The target is the beta subunit of biotin-independent malonate decarboxylase from Legionella sp. PC997.

Target sequence: MILLIDSGGVRLHEANAGELAISEIIRALFEARHHGITTIGVVCGRNGAFGGMGIISACLDYLVINEVGRIGVSGPEVIQAVAGIKAFNSQDRALVWRVYGGKTRYLQDIAQSYVGSNVVAIRSELIAGLDKCTPLDLNSIKQKHNLLKKRVQETQGYQEEGAYLNKVAPKYAATLFDMNEEEFLNAAKSIKS

Starting binder, a nanobody numbered sequentially along its chain: QVQLVESGGGSVQAGGSLRLSCAASGRYFSFYNMAWFRQAPGKERENVAVILAFDGFTYYAESVKGRFTISRDNAKNTVYLQMNSLKPEDTAVYYCAAFGNGYGGYGPEDLVQYWGQGTQVTVSS

The predicted pose of the binder on its target:
Amino acid sequence: MILLIDSGGVRLHEANAGELAISEIIRALFEARHHGITTIGVVCGRNGAFGGMGIISACLDYLVINEVGRIGVSGPEVIQAVAGIKAFNSQDRALVWRVYGGKTRYLQDIAQSYVGSNVVAIRSELIAGLDKCTPLDLNSIKQKHNLLKKRVQETQGYQEEGAYLNKVAPKYAATLFDMNEEEFLNAAKSIKS
Amino acid sequence: QVQLVESGGGSVQAGGSLRLSCAASGRYFSFYNMAWFRQAPGKERENVAVILAFDGFTYYAESVKGRFTISRDNAKNTVYLQMNSLKPEDTAVYYCAAFGNGYGGYGPEDLVQYWGQGTQVTVSS
Repeated sequence: MILLIDSGGVRLHEANAGELAISEIIRALFEARHHGITTIGVVCGRNGAFGGMGIISACLDYLVINEVGRIGVSGPEVIQAVAGIKAFNSQDRALVWRVYGGKTRYLQDIAQSYVGSNVVAIRSELIAGLDKCTPLDLNSIKQKHNLLKKRVQETQGYQEEGAYLNKVAPKYAATLFDMNEEEFLNAAKSIKS
Repeated sequence: QVQLVESGGGSVQAGGSLRLSCAASGRYFSFYNMAWFRQAPGKERENVAVILAFDGFTYYAESVKGRFTISRDNAKNTVYLQMNSLKPEDTAVYYCAAFGNGYGGYGPEDLVQYWGQGTQVTVSS
């Protein structure tokens, strides 16, 4: 099963109904995995995967993202409205992609594949993802949980959006978001060990 | 429904430290961005710090940057505020807040889905 995800989130007055629908979708996805159905997501559209779709994306077996893709819970405007423009400027595109973008989500192991915007490259990664999917078992769940826990612990307490990168990849922190796909993937091999 | 309960408030001398905790009950804590707000007497409630749901990126008000640290533990459904180098102007009621995956709204009162009851922090000179 392949999900092409391009969603901006839920409206605030529908949040409780949206949460129940998200829970039902997640339960169905885990049931599908239990029956041997591989779930693969693609977040390559300009609207990204926000809100419930951001959470659902993280629950898939394999997630493909590109340079355009963004994944999160709240959109940049919501963060600015709560934290203030001095803390987070939602009009700063470079900041927005450093926080939500495909390079960051790949480094965090939220997305398993980072690919170019080329449709042929996206299709090739979908086919490869079917072979690379880790079965839903206790060991693979524990390994992914421990890795994601480590990534979250490494970023906590930093005041700047780039602090994660400065900690995990100080050699590349100034240049990473200017790299092309090939340069980034080569750097990421070094960063992710 | 999520319920938020703050603890760790109290009185401290200027230059001291306090650690606030916010225990969340209910489902889906890991889906929410978390924040601390404060309200001094006669002032509007203001954001102090934000921590994002996915990866724990943090953002701070300029007045507390470098002194306060927000953190979260999704396994314990808890968010923390470590407050160091406290000043008398930090005296306020501190509120834990959860804000989520919605669009729209007009400032924190519309965007925050759940508020705690607050905990008093008093910093004497």

All structures and binding effects here are computed rather than measured, and they could be mistaken.

## Variant 1: F99W and Y103I

The F99W/Y103I variant is predicted to bind far worse than the starting design, which remains the incumbent, or best so far. In the binder's CDR3, Phe99 rests against target Val78, Ile79 and Val82, while Tyr103 forms a backbone-to-backbone hydrogen bond with target Val10. The variant cannot be placed reliably. Tryptophan may be too bulky for that nonpolar patch, but either change could be responsible.

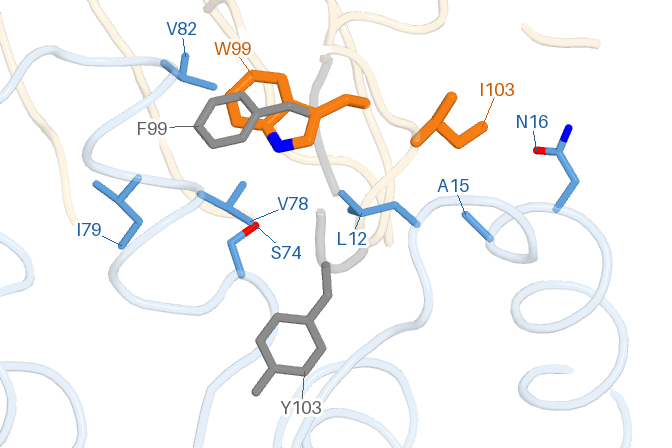
F99W and Y103I near target Leu12, Val78, Ile79 and Val82, with old side chains gray, new ones orange and target residues blue. These views use one predicted model apiece and draw its polar contacts as dashes; the text goes by what most predictions agree on, which may be fewer bonds.

## Variant 2: F57V and D110G

In the F57V/D110G variant, predicted recognition of the target is far poorer. Binder Phe57, in CDR2, contacts target Val99, Thr104, Thr155 and Tyr164, whereas Asp110 in CDR3 only grazes target Leu12. No dependable complex emerges. Valine shortens the side chain's reach and glycine may loosen CDR3, and the pairing leaves these effects unseparated.

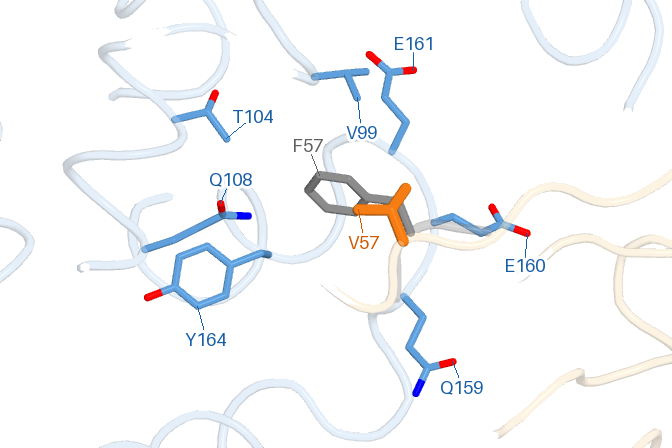
F57V beside target Val99, Thr104 and Tyr164.

## Variant 3: F54G and G104S

For the F54G/G104S variant, the computed affinity declines steeply. The ring of binder Phe54, in CDR2, nestles among target Gly54, Ile71, Gly72, Val73, Arg105 and Ile110. Gly104 in CDR3 just brushes target Leu12. The variant's placement is uncertain. Emptying so well-filled a site is the likelier cause, although the serine may contribute.

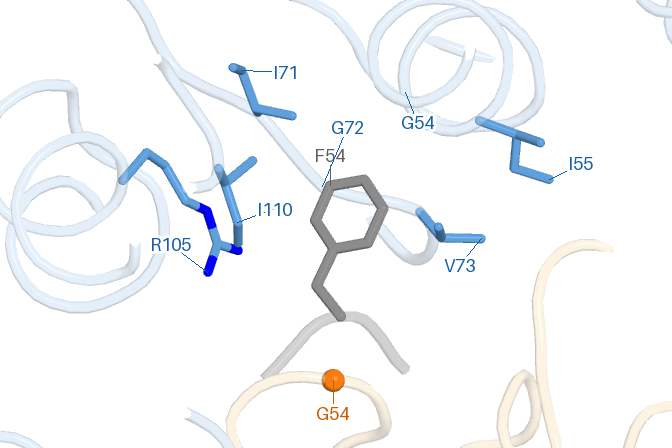
F54G among target Ile71, Val73, Arg105 and Ile110.

## Variant 4: V50S and G104F

The predicted outcome of V50S with G104F is a large loss of binding. Binder Val50, in CDR2, makes a nonpolar contact with target Ala83, which serine is less suited to provide. At binder position 104, a large ring replaces a glycine at the edge of the interface and could crowd or reshape CDR3. Without a trustworthy complex, both explanations remain open.

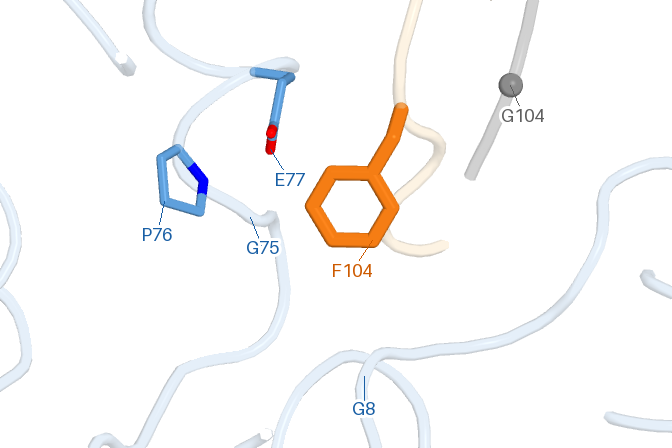
G104F near target Gly8, Gly75, Pro76 and Glu77.

## Variant 5: F57Y

Set against the incumbent, F57Y is predicted to match it and is not retained. Binder Tyr57 keeps the contact with target Val99, exchanges Thr104, Thr155 and Tyr164 for Glu161, and hydrogen-bonds to Gln108. Elsewhere, binder Asn101 gains a hydrogen bond to target Ser74, while binder Asp55 loses its backbone bond to target Thr155. These gains and losses apparently cancel.

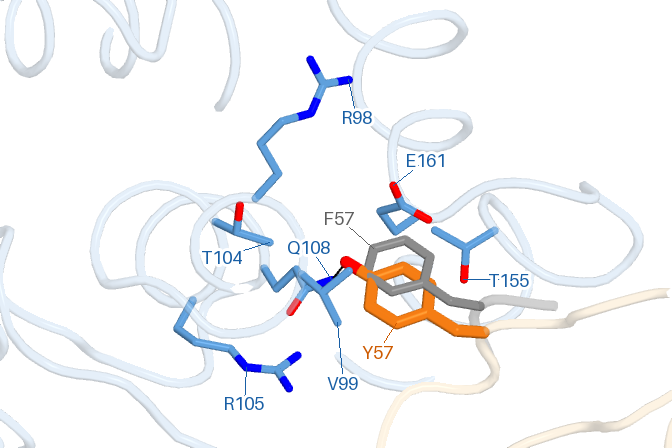
F57Y near target Val99, Gln108 and Glu161.

## Variant 6: F31R and L52W

The F31R/L52W variant is expected to bind the target far worse. Binder Phe31 in CDR1 lies against target Ile55, and Leu52 in CDR2 against target Ile79. One change brings a charge to a hydrophobic contact, and the other adds considerable bulk. Either could explain why the variant finds no convincing position on the target.

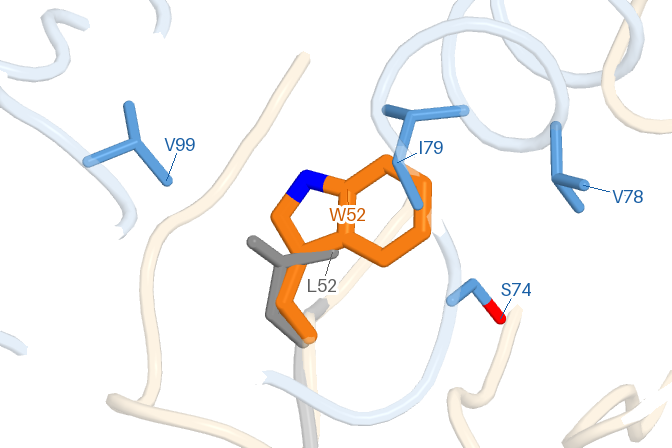
L52W, with the variant laid onto the earlier design's pose, near target Ser74, Val78 and Ile79.

## Variant 7: Y59D and G100H

In the Y59D/G100H variant, modelled recognition is far poorer. Binder Tyr59, in CDR2, covers target Ala87 and Phe88, and the backbone of Gly100, in CDR3, hydrogen-bonds to target Ser74. The new complex is too uncertain to interpret. Aspartate is a poor substitute for a ring on nonpolar surface, and histidine may obstruct the close approach that glycine allows.

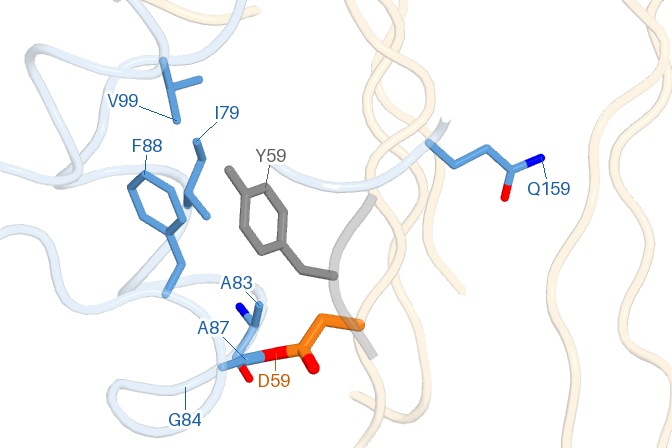
Y59D near target Ile79, Ala87 and Phe88.

## Variant 8: Y32L and G100R

For the Y32L/G100R variant, the predicted affinity declines. Binder Tyr32, in CDR1, hydrogen-bonds to target Glu19, which a leucine side chain cannot do. Arginine puts a long, charged group where binder Gly100 approaches target Ser74. No reliable binding geometry is found. Both substitutions of Gly100 accompany losses, but neither is tested alone.

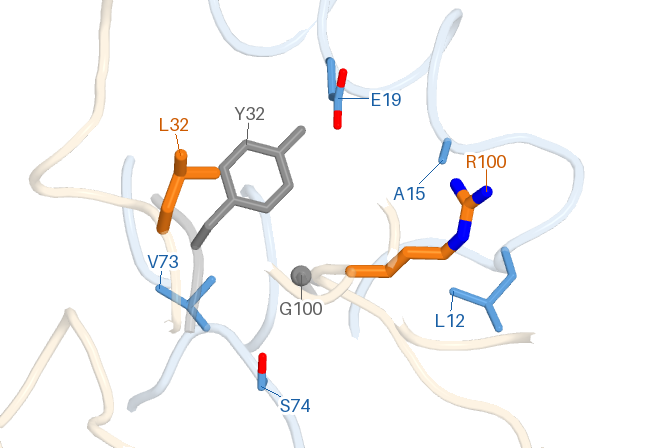
G100R and Y32L near target Glu19, Val73 and Ser74.

## Variant 9: V112I

The computed outcome of V112I is a gain in binding. Binder Val112, in CDR3, has no consistent contact with the target, whereas isoleucine, one carbon larger, reaches target Val82. The gain plausibly comes from extending the hydrophobic cluster that binder Phe37, Phe99 and Leu111 form around that residue. This variant becomes the incumbent.

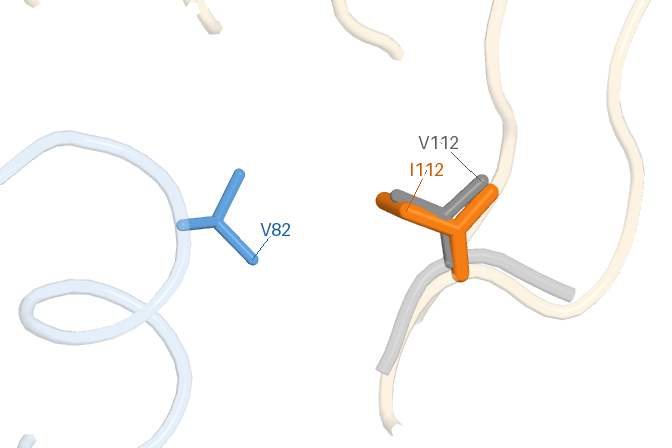
V112I beside target Val82.

## Variant 10: F57L

F57L is predicted to perform on a par with the incumbent, which stays. Binder Phe57 now touches target Val99, Thr155, Glu161 and Tyr164, and leucine keeps only Val99. Binder Asp55 also ends up near the like charge of target Glu161. The contacts do not explain the tie, but it suggests that position 57 needs no aromatic ring.

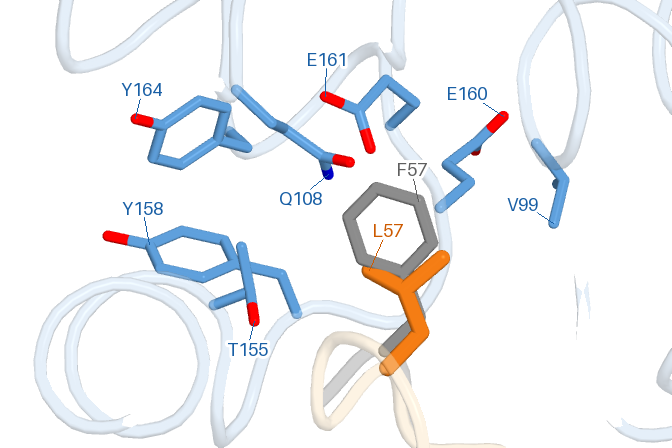
F57L near target Val99, Thr155, Glu161 and Tyr164.

## Variant 11: I51L

The I51L variant is predicted to bind the target about as well and is set aside. Binder Ile51, in CDR2, makes only glancing contact with target Gln156, and leucine makes no lasting contact. Binder Phe57 picks up target Thr104. Exchanging isomers at such a marginal position seems to matter little.

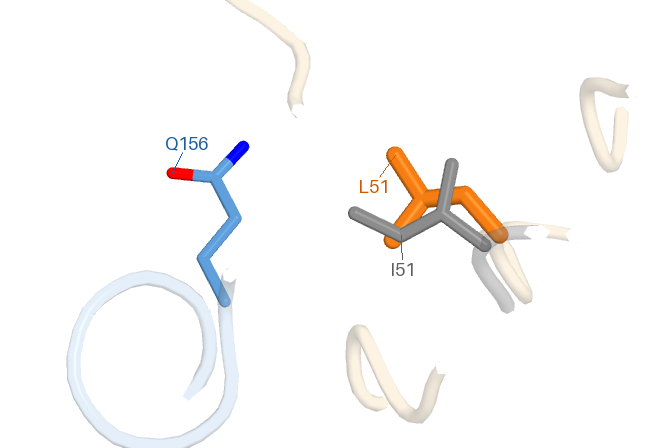
I51L near target Gln156.

## Variant 12: V50D and G102E

In the V50D/G102E variant, computed recognition is far poorer, and no credible complex forms. Binder Val50 meets target Ala83, while Gly102 in CDR3 skims target Val10, Leu12 and Val78. Both changes bring carboxylates toward nonpolar surface, where shedding water is costly. That is a plausible cause, though the share of each is unknown.

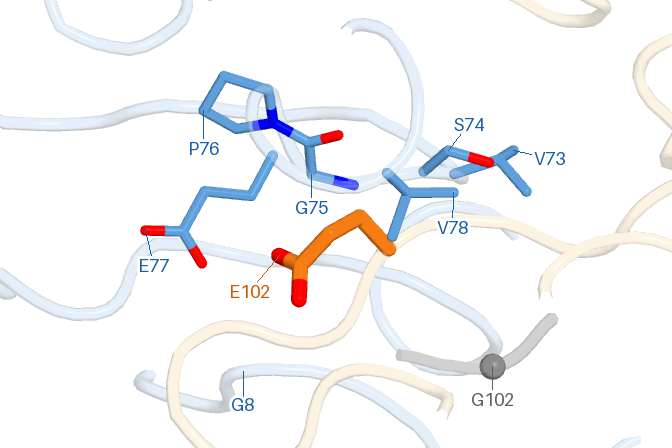
G102E, with the variant laid onto the earlier design's pose, near target Ser74, Glu77 and Val78.

## Variant 13: R27K

For the R27K variant, the predicted affinity holds steady, and the incumbent is unchanged. The binder's Arg27, in CDR1, lies near the target's own Arg27, a pairing of like charges. Lysine remains positive but has no persistent target contact. The original repulsion is therefore probably of little consequence.

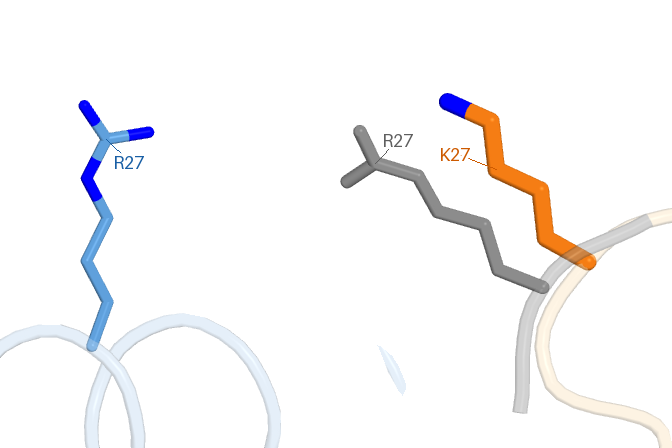
R27K near target Arg27.

## Variant 14: N33D

The predicted outcome of N33D is a gain in binding. Binder Asn33, in CDR1, hydrogen-bonds to target Ser74. Aspartate bonds to both the side chain and backbone of that serine and also touches target Val73. Binder Phe54 gains contact with target Gly54, while binder Gly100 loses its bond to Ser74. A carboxylate accepts hydrogen bonds well, which probably suits this site. N33D joins V112I in the incumbent.

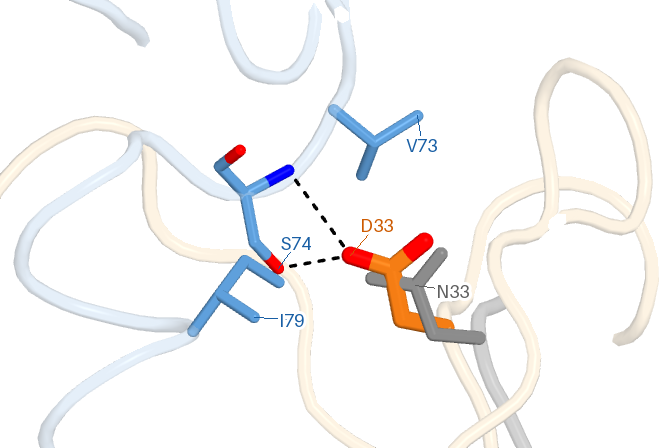
N33D beside target Val73, Ser74 and Ile79.

## Variant 15: F99R

F99R is predicted to fall far short of the incumbent. Binder Phe99 sits against target Ser74, Val78, Ile79 and Val82, and with arginine the binder has no well-defined placement. Because this change comes alone, the loss belongs to position 99. The likely reason is that a charged side chain fits poorly against this largely hydrophobic patch.

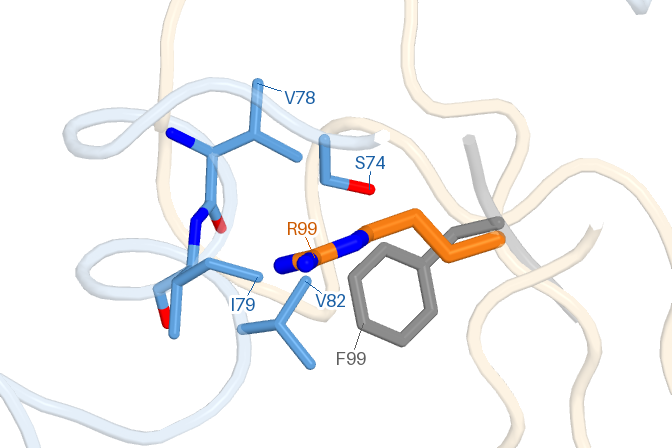
F99R, with the variant laid onto the earlier design's pose, near target Ser74, Val78, Ile79 and Val82.

## Variant 16: F57M and F99L

The F57M/F99L variant is predicted to bind the target better. Binder Met57 leaves phenylalanine's partners, target Val99, Thr155, Glu161 and Tyr164, and lies along the target loop at Tyr158, Gln159 and Glu160. Binder Leu99 keeps only target Val82 from the former ring's contacts.

New backbone-to-backbone hydrogen bonds join binder Asp55 to target Gln156 and binder Gly56 to target Gly157, although the contact between binder Val50 and target Ala83 disappears. Flexible methionine may let CDR2 settle against the loop while leucine keeps position 99 nonpolar. Neither change can be credited alone, and both enter the incumbent.

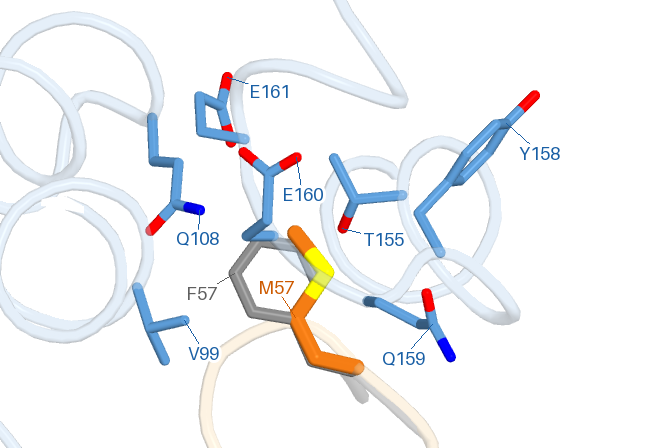
F57M near target Tyr158, Gln159 and Glu160.

## Variant 17: D33M and P108F

In the D33M/P108F variant, predicted recognition is far poorer, so the incumbent stands. Binder Met33 touches target Ser74 and Ile79 but lacks aspartate's hydrogen bonds to the serine. In CDR3, Pro108 has no regular target contact, and phenylalanine only brushes target Ala81. Binder Phe54 also loses target Gly54 and Ile71, despite some contacts gained elsewhere. The missing hydrogen bonds are a likely cause, though removing proline may also disturb CDR3.

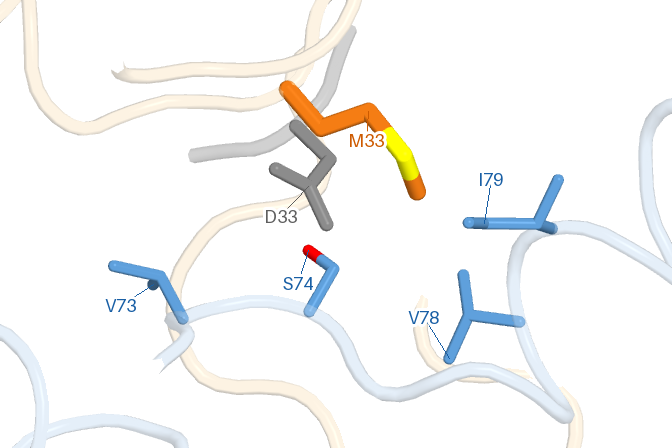
D33M beside target Ser74 and Ile79.

## The resulting design

The best design overall is variant 16, which carries N33D, F57M, F99L and V112I. It is predicted to bind far better than the starting nanobody, and its interface is modelled with confidence.

Final sequence: QVQLVESGGGSVQAGGSLRLSCAASGRYFSFYDMAWFRQAPGKERENVAVILAFDGMTYYAESVKGRFTISRDNAKNTVYLQMNSLKPEDTAVYYCAALGNGYGGYGPEDLIQYWGQGTQVTVSS

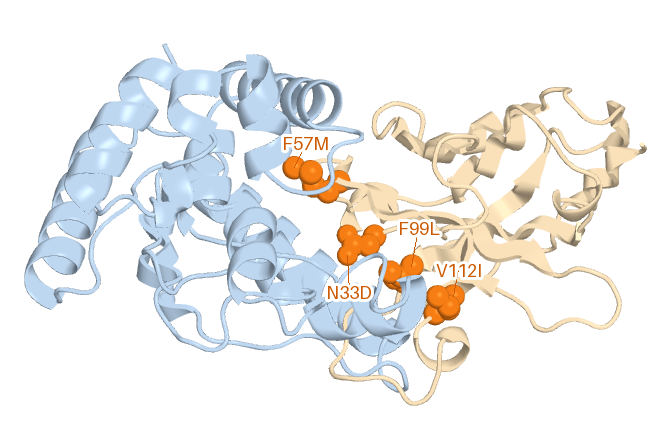
The whole final complex, with the target pale blue, the binder pale orange and side chains that differ from the start as orange spheres.

## What the target asks of a binder

The predictions favor a short hydrogen-bond acceptor, aspartate, at binder position 33, facing target Ser74. Around target Val78, Ile79 and Val82, they favor nonpolar side chains of moderate size: Leu52, Leu111, and leucine or phenylalanine at binder position 99. Isoleucine is preferred to valine at 112, although its contact with Val82 is not evident in the final complex.

In CDR2, the modelled interface rests on Phe54 in the site around target Ile71 and Val73, on a salt bridge from Asp55 to target Arg105, and on backbone pairing with target Gln156 to Tyr158. Binder position 57 tolerates phenylalanine, tyrosine or leucine, with methionine favored in combination with Leu99. Binder Phe31 and Tyr59 cover further nonpolar surface, and Tyr32 hydrogen-bonds to target Glu19.

The clearest thing to avoid is arginine at binder position 99. On the weaker evidence of paired changes, the predictions also disfavor polar groups at 50, tryptophan at 52 or 99, methionine at 33, removal of the rings at 31, 32, 54 or 59, and side chains in place of the CDR3 glycines at 100, 102 and 104.